# Side-chain recognition between a minibinder and a BUB1 N-terminal domain-containing protein

The target is a BUB1 N-terminal domain-containing protein from Spirurina.

Target sequence: MVVGFFESLPPFVKTLPETKQLDYVLNQLKWMENNFDDDENNHRLRKAAMETVLRYSVESNPFYNDERLLYVFCIVGKLSRTMGMKLVMEELHNRKQFYELAEFYVKWAEIFAEERNKERFNEIWSKAVKANAKPISRVDEAFR

Starting minibinder: MSKRERLKKFIKRLAPDYDNPDEIVDDALELMKTKSARETAEEIAEKYNIDDFYALFLVNQMQS

Co-folded model of the target and the binder:
Amino acid sequence: MVVGFFESLPPFVKTLPETKQLDYVLNQLKWMENNFDDDENNHRLRKAAMETVLRYSVESNPFYNDERLLYVFCIVGKLSRTMGMKLVMEELHNRKQFYELAEFYVKWAEIFAEERNKERFNEIWSKAVKANAKPISRVDEAFR
Amino acid sequence: MSKRERLKKFIKRLAPDYDNPDEIVDDALELMKTKSARETAEEIAEKYNIDDFYALFLVNQMQS
């Protein structure tokens, strides 16, 4: 029987402030990303990422628009063969999650920068400006 | 808009080829009564042969 990701966390994690719990979870996911590349460990990362989304991506959760949660969705996009990064970012934008977060538009635009697609890249920049995404310095830096 | 209508709109937006969106929604809502969100997403993905991350987004919408 496979225990859930959150059930498998050391007991001390639950004693941390909520933001530190999210830091711990994120570090665990990053460690899995970098150290597990066989099929079984890929399934562990998929389950952990899924559980993390389901725990934090609830509108009432204070971390709903947190950059750390955005990173988890980026993991989802990289792992999904059928959705991919583009559909993940499109759905997040459609539901207004991370809507005012500069890093959301930066990560989204990076997809098109890697493809050397200037048109789509500029479209994302326009979306960031229209949304008044913060911090503005991050938008200016990335879309200069 | 009702929870059911939001879920059906979501299915049509991301997976327009699904034969029975009402069936998927009903099944997921019933499973959620006794199972965790993760378990529900995995079972829906297996039963309807869809990407587990599509099922993740569906179930995530249901949590609101």
């Amino acid at each position: 029987m496979v225990v859930g990701f959150f059930e498998s966390l050391p007991p001390f994690v639950k004693t941390l402030p909520e933001t530190k719990q999210l830091d711990y979870v994120l570090n665990q996911l990053k460690w899995m990303e970098n150290n597990f590349d066989d099929d079984e460990n890929n399934h562990r990362l998929r389950k952990a990422a899924m559980e993390t989304v389901l725990r934090y991506s609830v509108e009432s959760n204070p971390f709903y628009n947190d950059e750390r949660l955005l990173y988890v969705f980026c993991i989802v996009g990289k792992l999904s063969r059928t959705m991919g990064m583009k559909l993940v970012m499109e759905e997040l934008h459609n539901r207004k999650q991370f809507y005012e977060l500069a890093e959301f538009y930066v990560k989204w635009a990076e997809i098109f920068a890697e493809e050397r697609n200037k048109e789509r890249f500029n479209e994302i920049w326009s979306k960031a400006v229209k949304a008044n995404a913060k911090p503005i310095s991050r938008v200016d830096e990335a879309f200069r | 808009m009702s929870k059911r209508e939001r879920l059906k709109k979501f299915i049509k937006r991301l997976a327009p080829d699904y034969d029975n969106p009402d069936e998927i929604v009903d099944d997921a809502l019933e499973l959620m009564k006794t199972k965790s969100a993760r378990e529900t997403a995995e079972e829906i993905a297996e039963k309807y042969n869809i990407d587990d991350f599509y099922a993740l987004f569906l179930v995530n919408q249901m949590q609101s």

All structures and changes in binding described here are computed predictions, not experimental observations.

## Trial 1

R13S+F53I+V59G is predicted to diminish binding greatly relative to the starting design, which remains the template, the best design so far. In the template, binder R13 forms a salt bridge with target E91, and binder F53 rests against target R46, V76, L79 and S80. Binder V59 only grazes target L54, but glycine there may destabilize helix 4, which supplies most of the binder's contacts. The variant has no reliable modelled pose, and the three effects cannot be separated.

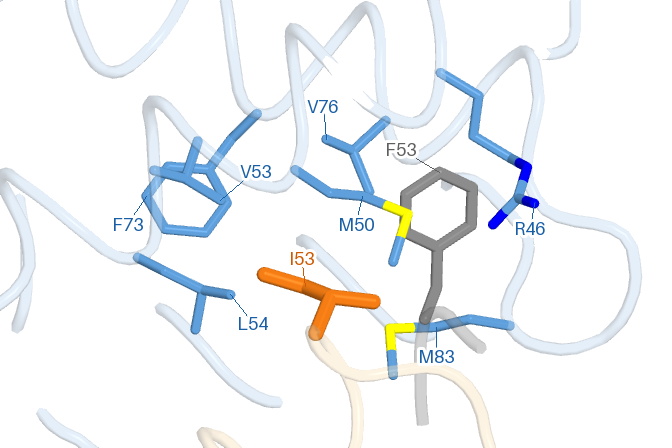
F53I near target R46, M50, V76 and M83, with the old side chain gray, the new one orange and target residues blue. In every panel, a dashed line is a polar contact in that particular model; some don't hold up in repeat predictions, and the text doesn't count them.

## Trial 2

With D52R+F53R, computed binding goes down sharply. The edits replace the binder's salt bridge from D52 to target R46, and the neighboring ring, with two positive side chains. The model finds no convincing complex; repulsion from target R46 and poor accommodation of charge beside target M50 and V76 are plausible causes.

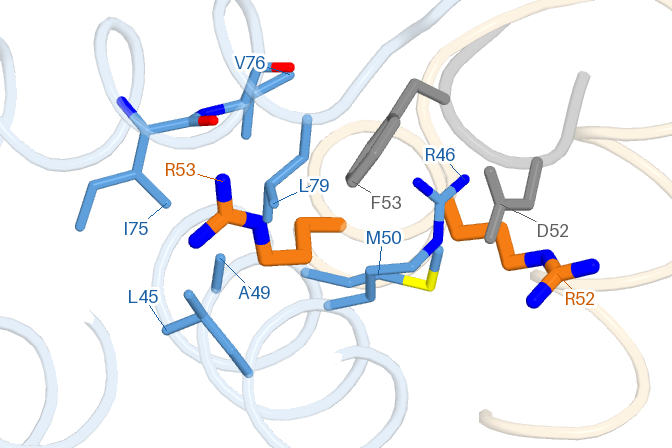
D52R+F53R laid onto the template's pose, near target R46, M50, V76 and L79.

## Trial 3

D52P+Q61P+Q63M ranks far worse than the template, and its placement is uncertain. Proline lacks a backbone amide hydrogen, so two in binder helix 4 could distort it. The edits also remove the acid that pairs with target R46 and the glutamine, binder Q63, that hydrogen-bonds to the backbone of target L54.

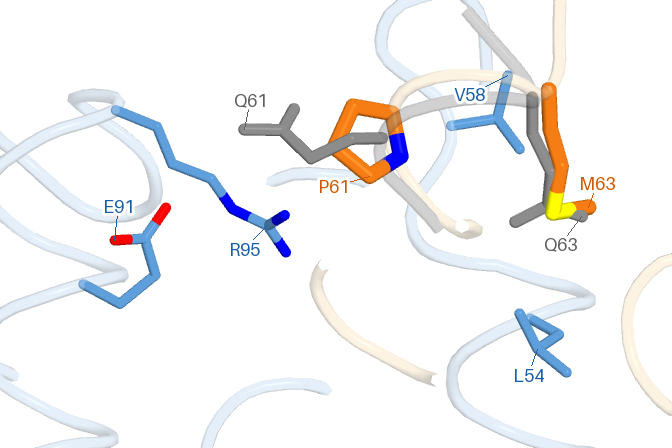
Q61P and Q63M with target L54, V58, E91 and R95.

## Trial 4

Predicted affinity is much lower for F10Y+F53R+L56E. In the template, binder F10 leans on target E91, while binder L56 nestles among target M50, V53 and L54. No dependable pose emerges, but charges at binder positions 53 and 56 would probably give up water for little return on this largely nonpolar surface.

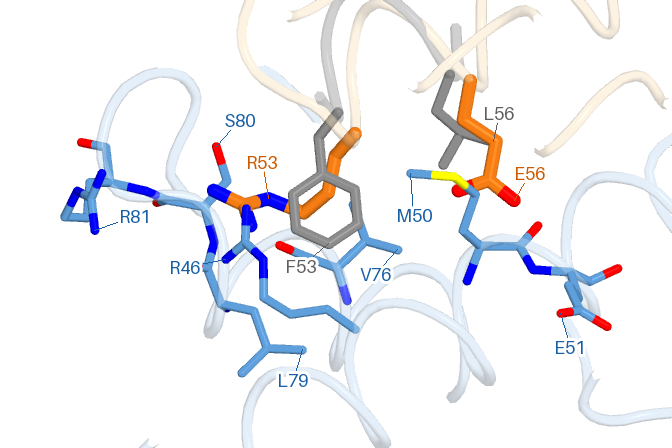
F53R and L56E laid onto the template's pose, near target R46, M50, E51 and V76.

## Trial 5

R38M+D51L makes the design less likely to bind, by the model. Binder R38, in helix 3, pairs with target E51 but lies near the like charge of target K47; methionine instead lies against target K47, M50, E51 and L54. In the binder's loop, D51 hydrogen-bonds to target S80 and T82, whereas leucine finds no lasting partner. Binder F53 also loses target R46 and V76. These losses may outweigh the new packing.

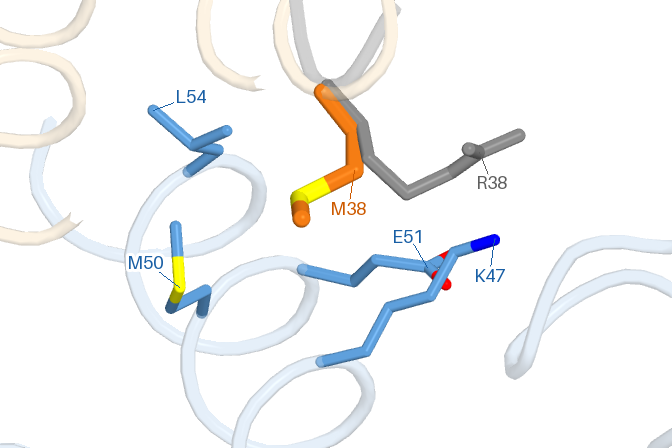
R38M with target K47, M50, E51 and L54.

## Trial 6

Computed binding drops steeply with R38I+Y54W+F57Y. The template sets binder Y54 against target T82 and M83, and binder F57 among target F73, M83, V88, E91 and R95. Enlarging both rings may crowd this region, while isoleucine gives up the salt bridge to target E51. Without a trustworthy pose, these remain conjectures.

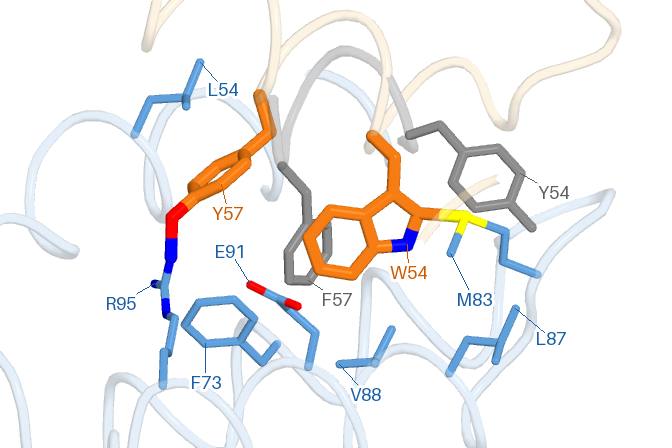
Y54W and F57Y with target F73, M83, V88, E91 and R95.

## Trial 7

F53L+N60T ranks worse. Leucine at binder position 53 retains most of the ring's partners, exchanging target L79 for M50. Binder N60 hydrogen-bonds to target S57, including its backbone, and to target R95; threonine keeps only the bond to R95. Its shorter polar reach may explain the decline, although binder D51 also loses its bond to target S80.

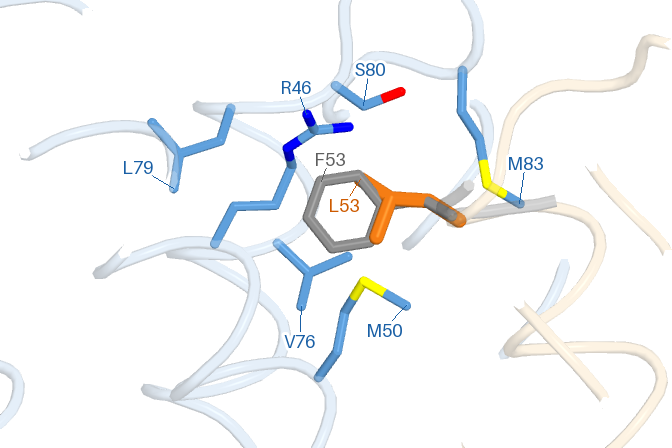
F53L among target R46, M50, V76, L79 and S80.

## Trial 8

R38L+F53I is predicted to boost binding, and both edits enter the template. Binder L38 covers target M50, E51 and L54. The salt bridge to E51 is gone, but so is the positive charge beside target K47, which now pairs with binder E42. Binder I53 gives up target L79 and gains M50 and M83.

Better nonpolar coverage and less repulsion probably help, though neither edit is isolated. Since F53I is tolerated here, suspicion for trial 1 shifts toward R13S or V59G.

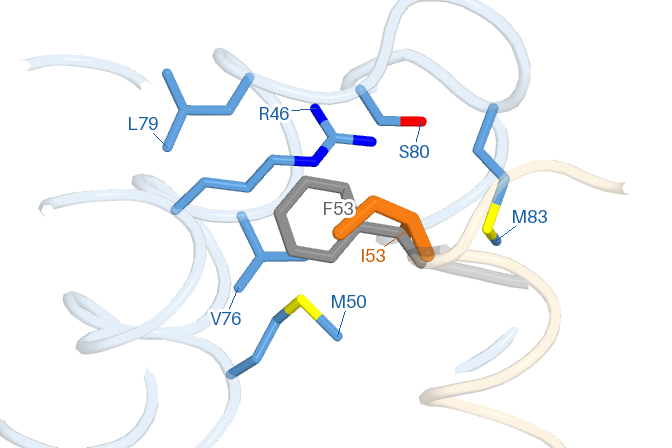
F53I among target R46, M50, V76, S80 and M83.

## Trial 9

For D51N+V59Q, predicted affinity is far lower, and the binder cannot be placed with confidence. In this template, binder D51 forms a salt bridge with target R46 and a hydrogen bond with target T82. Asparagine preserves the shape but not the charge, which may matter here. A polar glutamine at binder position 59, on the fringe of target L54, could also contribute.

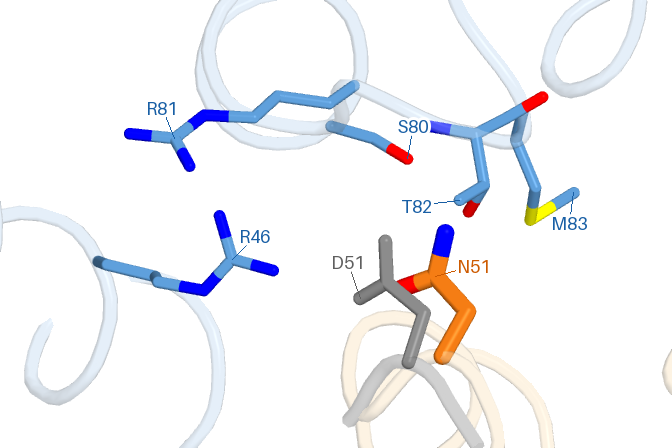
D51N laid onto the template's pose, near target R46, S80 and T82.

## Trial 10

L56V+F57L+Q63Y lowers computed binding. Binder V56 keeps target M50 and L54 but no longer reaches V53 or V76. Binder L57 retains only target F73 from the phenylalanine's broad set of neighbors. Binder Y63 merely brushes target V58, without the hydrogen bond to the backbone of target L54. The two smaller side chains appear to underfill their sites, and the lost bond may add to the cost.

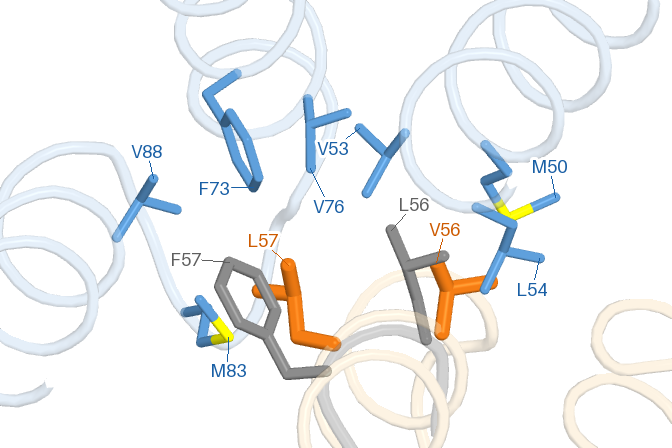
L56V and F57L with target M50, V53, L54, F73, V76 and V88.

## Trial 11

By the model, F57E+Q63M is much less likely to bind. No well-defined complex results. Glutamate at binder position 57 would put a charge beside nonpolar target F73 and V88 and acidic target E91, probably a poor exchange for a ring despite nearby target R95. Methionine at binder position 63 cannot reproduce glutamine's hydrogen bond to the target backbone.

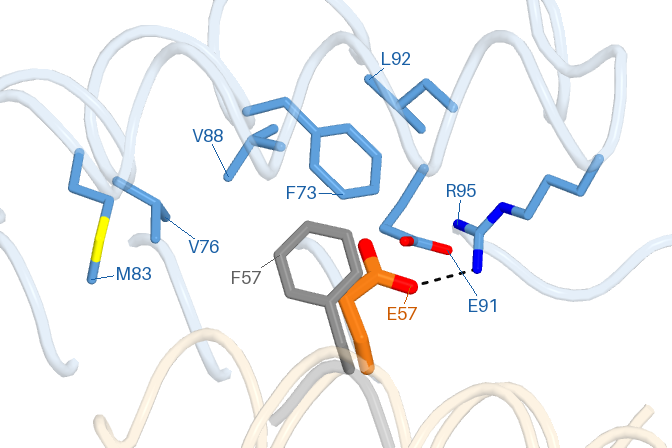
F57E with target F73, M83, V88, E91 and R95.

## Trial 12

A37P+N60D ranks far below the template. Proline at binder position 37, in helix 3, touches target L54 as alanine does. Binder D60 gains a salt bridge with target R95 and still hydrogen-bonds to target S57, but loses the bond to its backbone. Asparagine's side chain can donate a hydrogen bond and charged aspartate's cannot. Together with trial 7, this suggests that the backbone bond is worth more than the added charge pair.

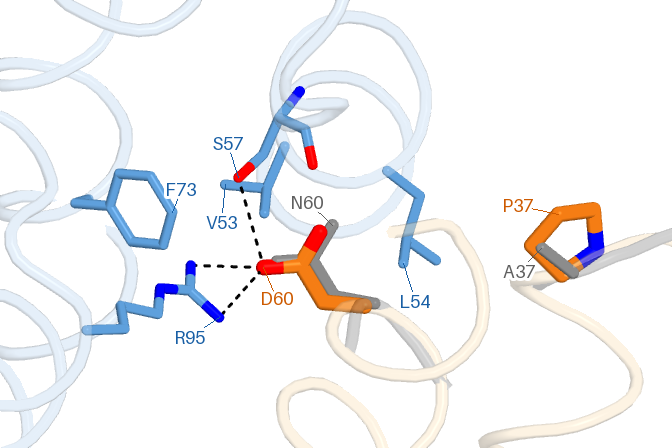
A37P+N60D with target L54, S57 and R95.

## Trial 13

With A37P+D52F, computed binding goes up, and this variant becomes the template. Binder P37 again touches target L54. Binder F52 trades the salt bridge with target R46 for broad contact with target R46, M50, V76, L79 and S80, while binder I53 gains target G84 and L87. The added packing seems to offset losses elsewhere, including binder D51's links to target R46 and T82. Because proline is tolerated here, N60D is the likelier cause of the decline in trial 12.

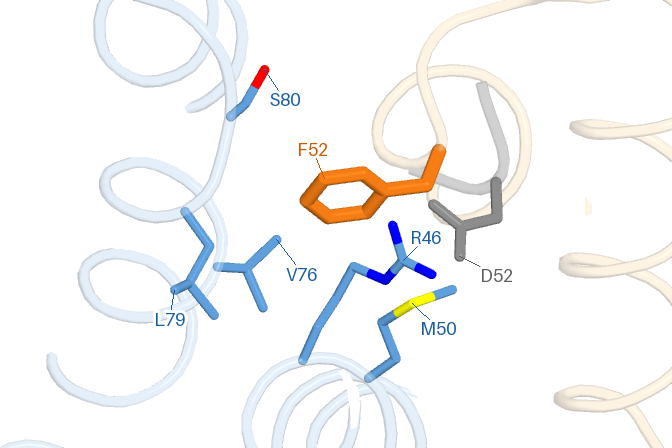
D52F among target R46, M50, V76, L79 and S80.

## Trial 14

F52Y+Y54F leaves predicted affinity about the same, so the template stays. Binder Y52 adds hydrogen bonds to the backbone of target V76 and S80 but loses packing against target L79 and S80. Binder F54 only skims target L87, on which Y54 now rests. Gains and losses may cancel, or the new bonds may just repay the cost of stripping water from the hydroxyl.

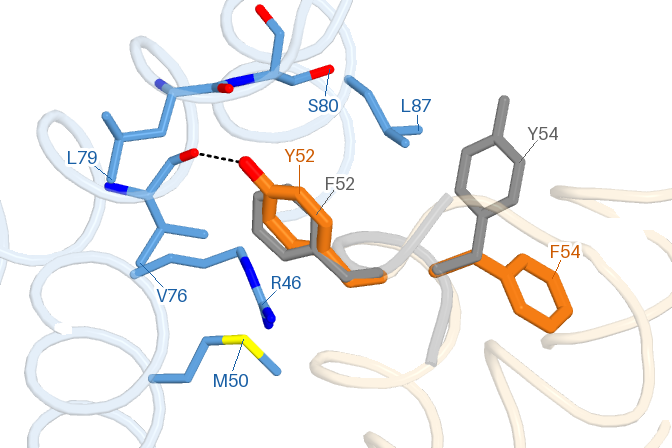
F52Y+Y54F with target R46, M50, V76, S80 and L87.

## Trial 15

E42K+D51E+F52R is predicted to diminish binding severely, leaving no credible pose. Binder E42 pairs with target K47, and binder F52 lies against target R46, so the edits would bring like charges together at both sites. Lengthening binder D51 may also disturb its hydrogen bond to target S80. As in trial 2, repulsion is a reasonable explanation.

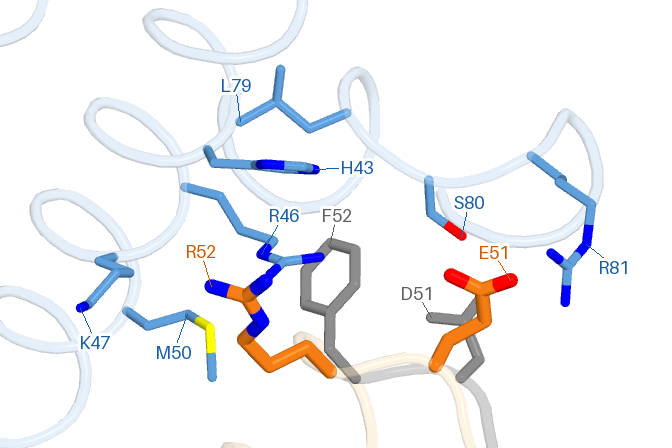
D51E and F52R laid onto the template's pose, near target R46, K47, M50 and S80.

## Trial 16

F10V+F52D+Q61E ranks about level with the template and is not adopted. Binder V10 nearly loses touch with target E91, and binder E61 lacks glutamine's hydrogen bond to target R95. Binder D52 gives up the ring's broad packing but restores the salt bridge with target R46, while binder D51 regains target T82. Position 52 thus seems to allow either a polar or an aromatic solution, although the accompanying edits blur the comparison.

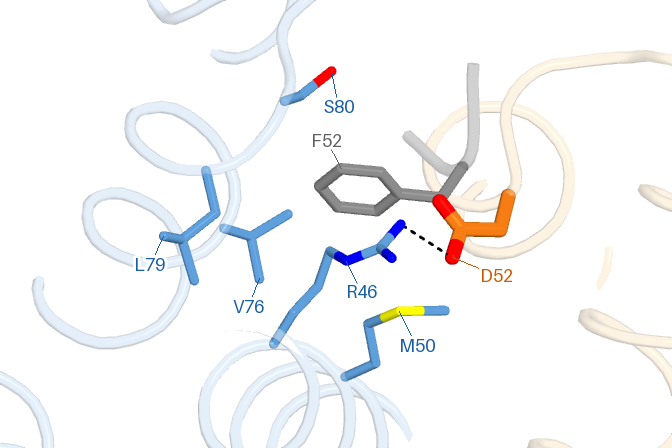
F52D among target R46, M50, V76, L79 and S80.

## Trial 17

Predicted affinity is higher with F10V+Q61Y+M62A, and all three edits join the template. Where binder Q61 hydrogen-bonds to target R95, Y61 lies against target E91 and R95 and hydrogen-bonds to E91. Binder V10 leaves target E91 as binder L14 comes against it; binder position 62 has no stable contact before or after. Binder N60 loses a bond to target S57 but keeps the backbone one. Tyrosine, combining a flat surface with a polar tip, plausibly contributes, but is not tested alone.

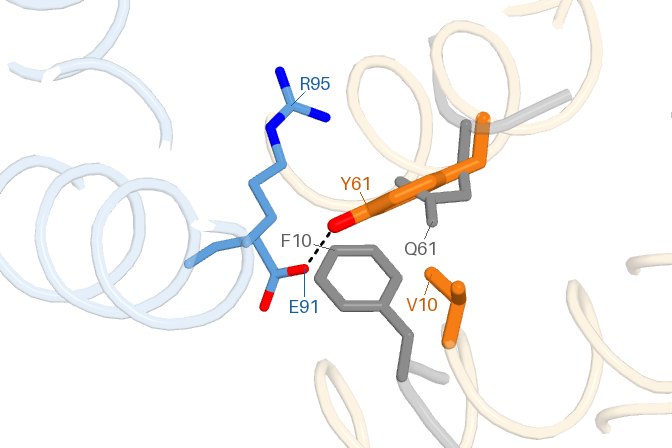
F10V and Q61Y with target E91 and R95.

## Trial 18

P37M+A41W sends computed binding far down. Binder P37 rests on target L54 and binder A41 just reaches target M50, yet neither larger replacement holds any contact with the target. Binder L38 also loses target M50 and E51. The added bulk may displace helix 3 or disturb the binder's own fold.

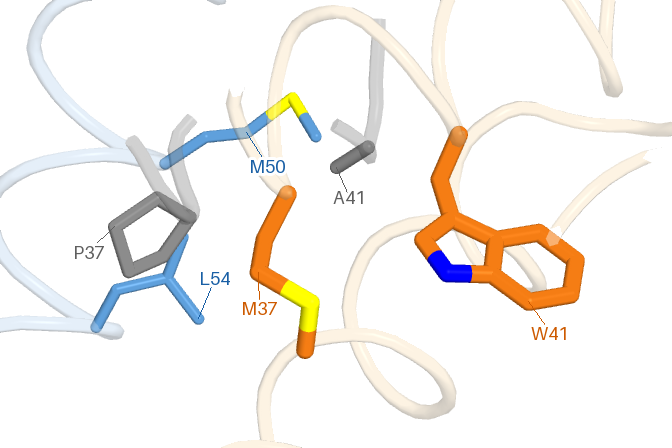
P37M+A41W with target M50 and L54.

## Trial 19

The model rates P37A+L56Q+N60A far less likely to bind. Binder A37 still touches target L54, as in earlier templates. Binder Q56 keeps target M50, V53 and L54 but loses V76, and brings a polar amide into nonpolar surroundings. Binder A60 forfeits the hydrogen bonds to target R95 and the backbone of target S57. The latter two edits probably account for the decline.

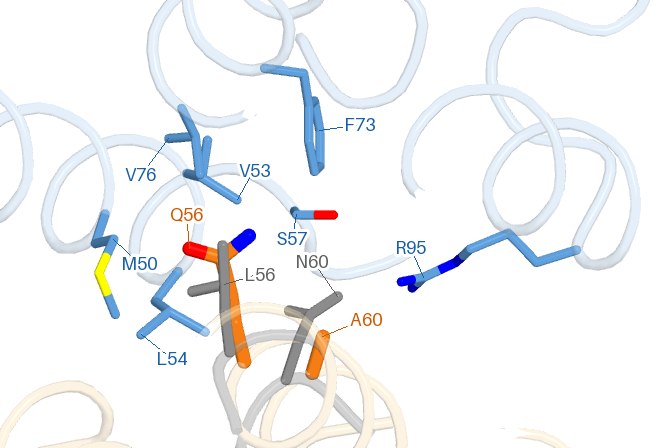
L56Q and N60A with target M50, L54, S57, V76 and R95.

## The resulting design

The best design is the template from trial 17. It carries F10V+A37P+R38L+D52F+F53I+Q61Y+M62A, ranks far better than the start and has a confidently predicted interface.

Its sequence is: MSKRERLKKVIKRLAPDYDNPDEIVDDALELMKTKSPLETAEEIAEKYNIDFIYALFLVNYAQS

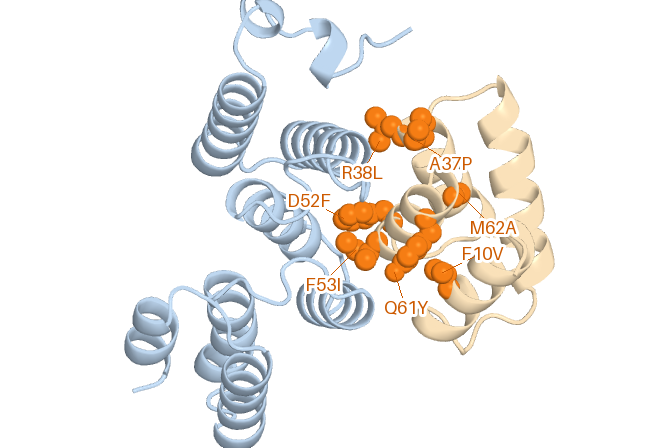
The whole final complex, with the target pale blue, the binder pale orange and side chains that differ from the start as orange spheres.

## What this target wants from a binder

The predictions favor a nonpolar face on binder helix 4. Binder F52, I53 and L56 together cover the surface around target M50, L54 and V76, while binder F57 sits by target F73, V88 and L92. Position 52 appears adaptable, since variants with tyrosine or aspartate there rank about level with phenylalanine. Every variant that replaces binder L56 or F57 ranks worse, though always with other edits present.

Around this core, the favored polar groups are closely matched to their partners. Binder D51 reaches target S80 and T82, the amides of binder N60 and Q63 reach the target backbone at S57 and L54, and binder R13 and Y61 engage target E91. On binder helix 3, the predictions favor compact residues at 37 and 41, leucine at 38 and an acid at 42, near target K47.

They argue against positive charges facing target R46 and K47, charged or polar replacements at binder positions 53, 56 and 57, and added bulk at 37 and 41. Proline or glycine in helix 4 also appears costly, as does losing the bond from binder N60 to the target backbone, even in exchange for a salt bridge.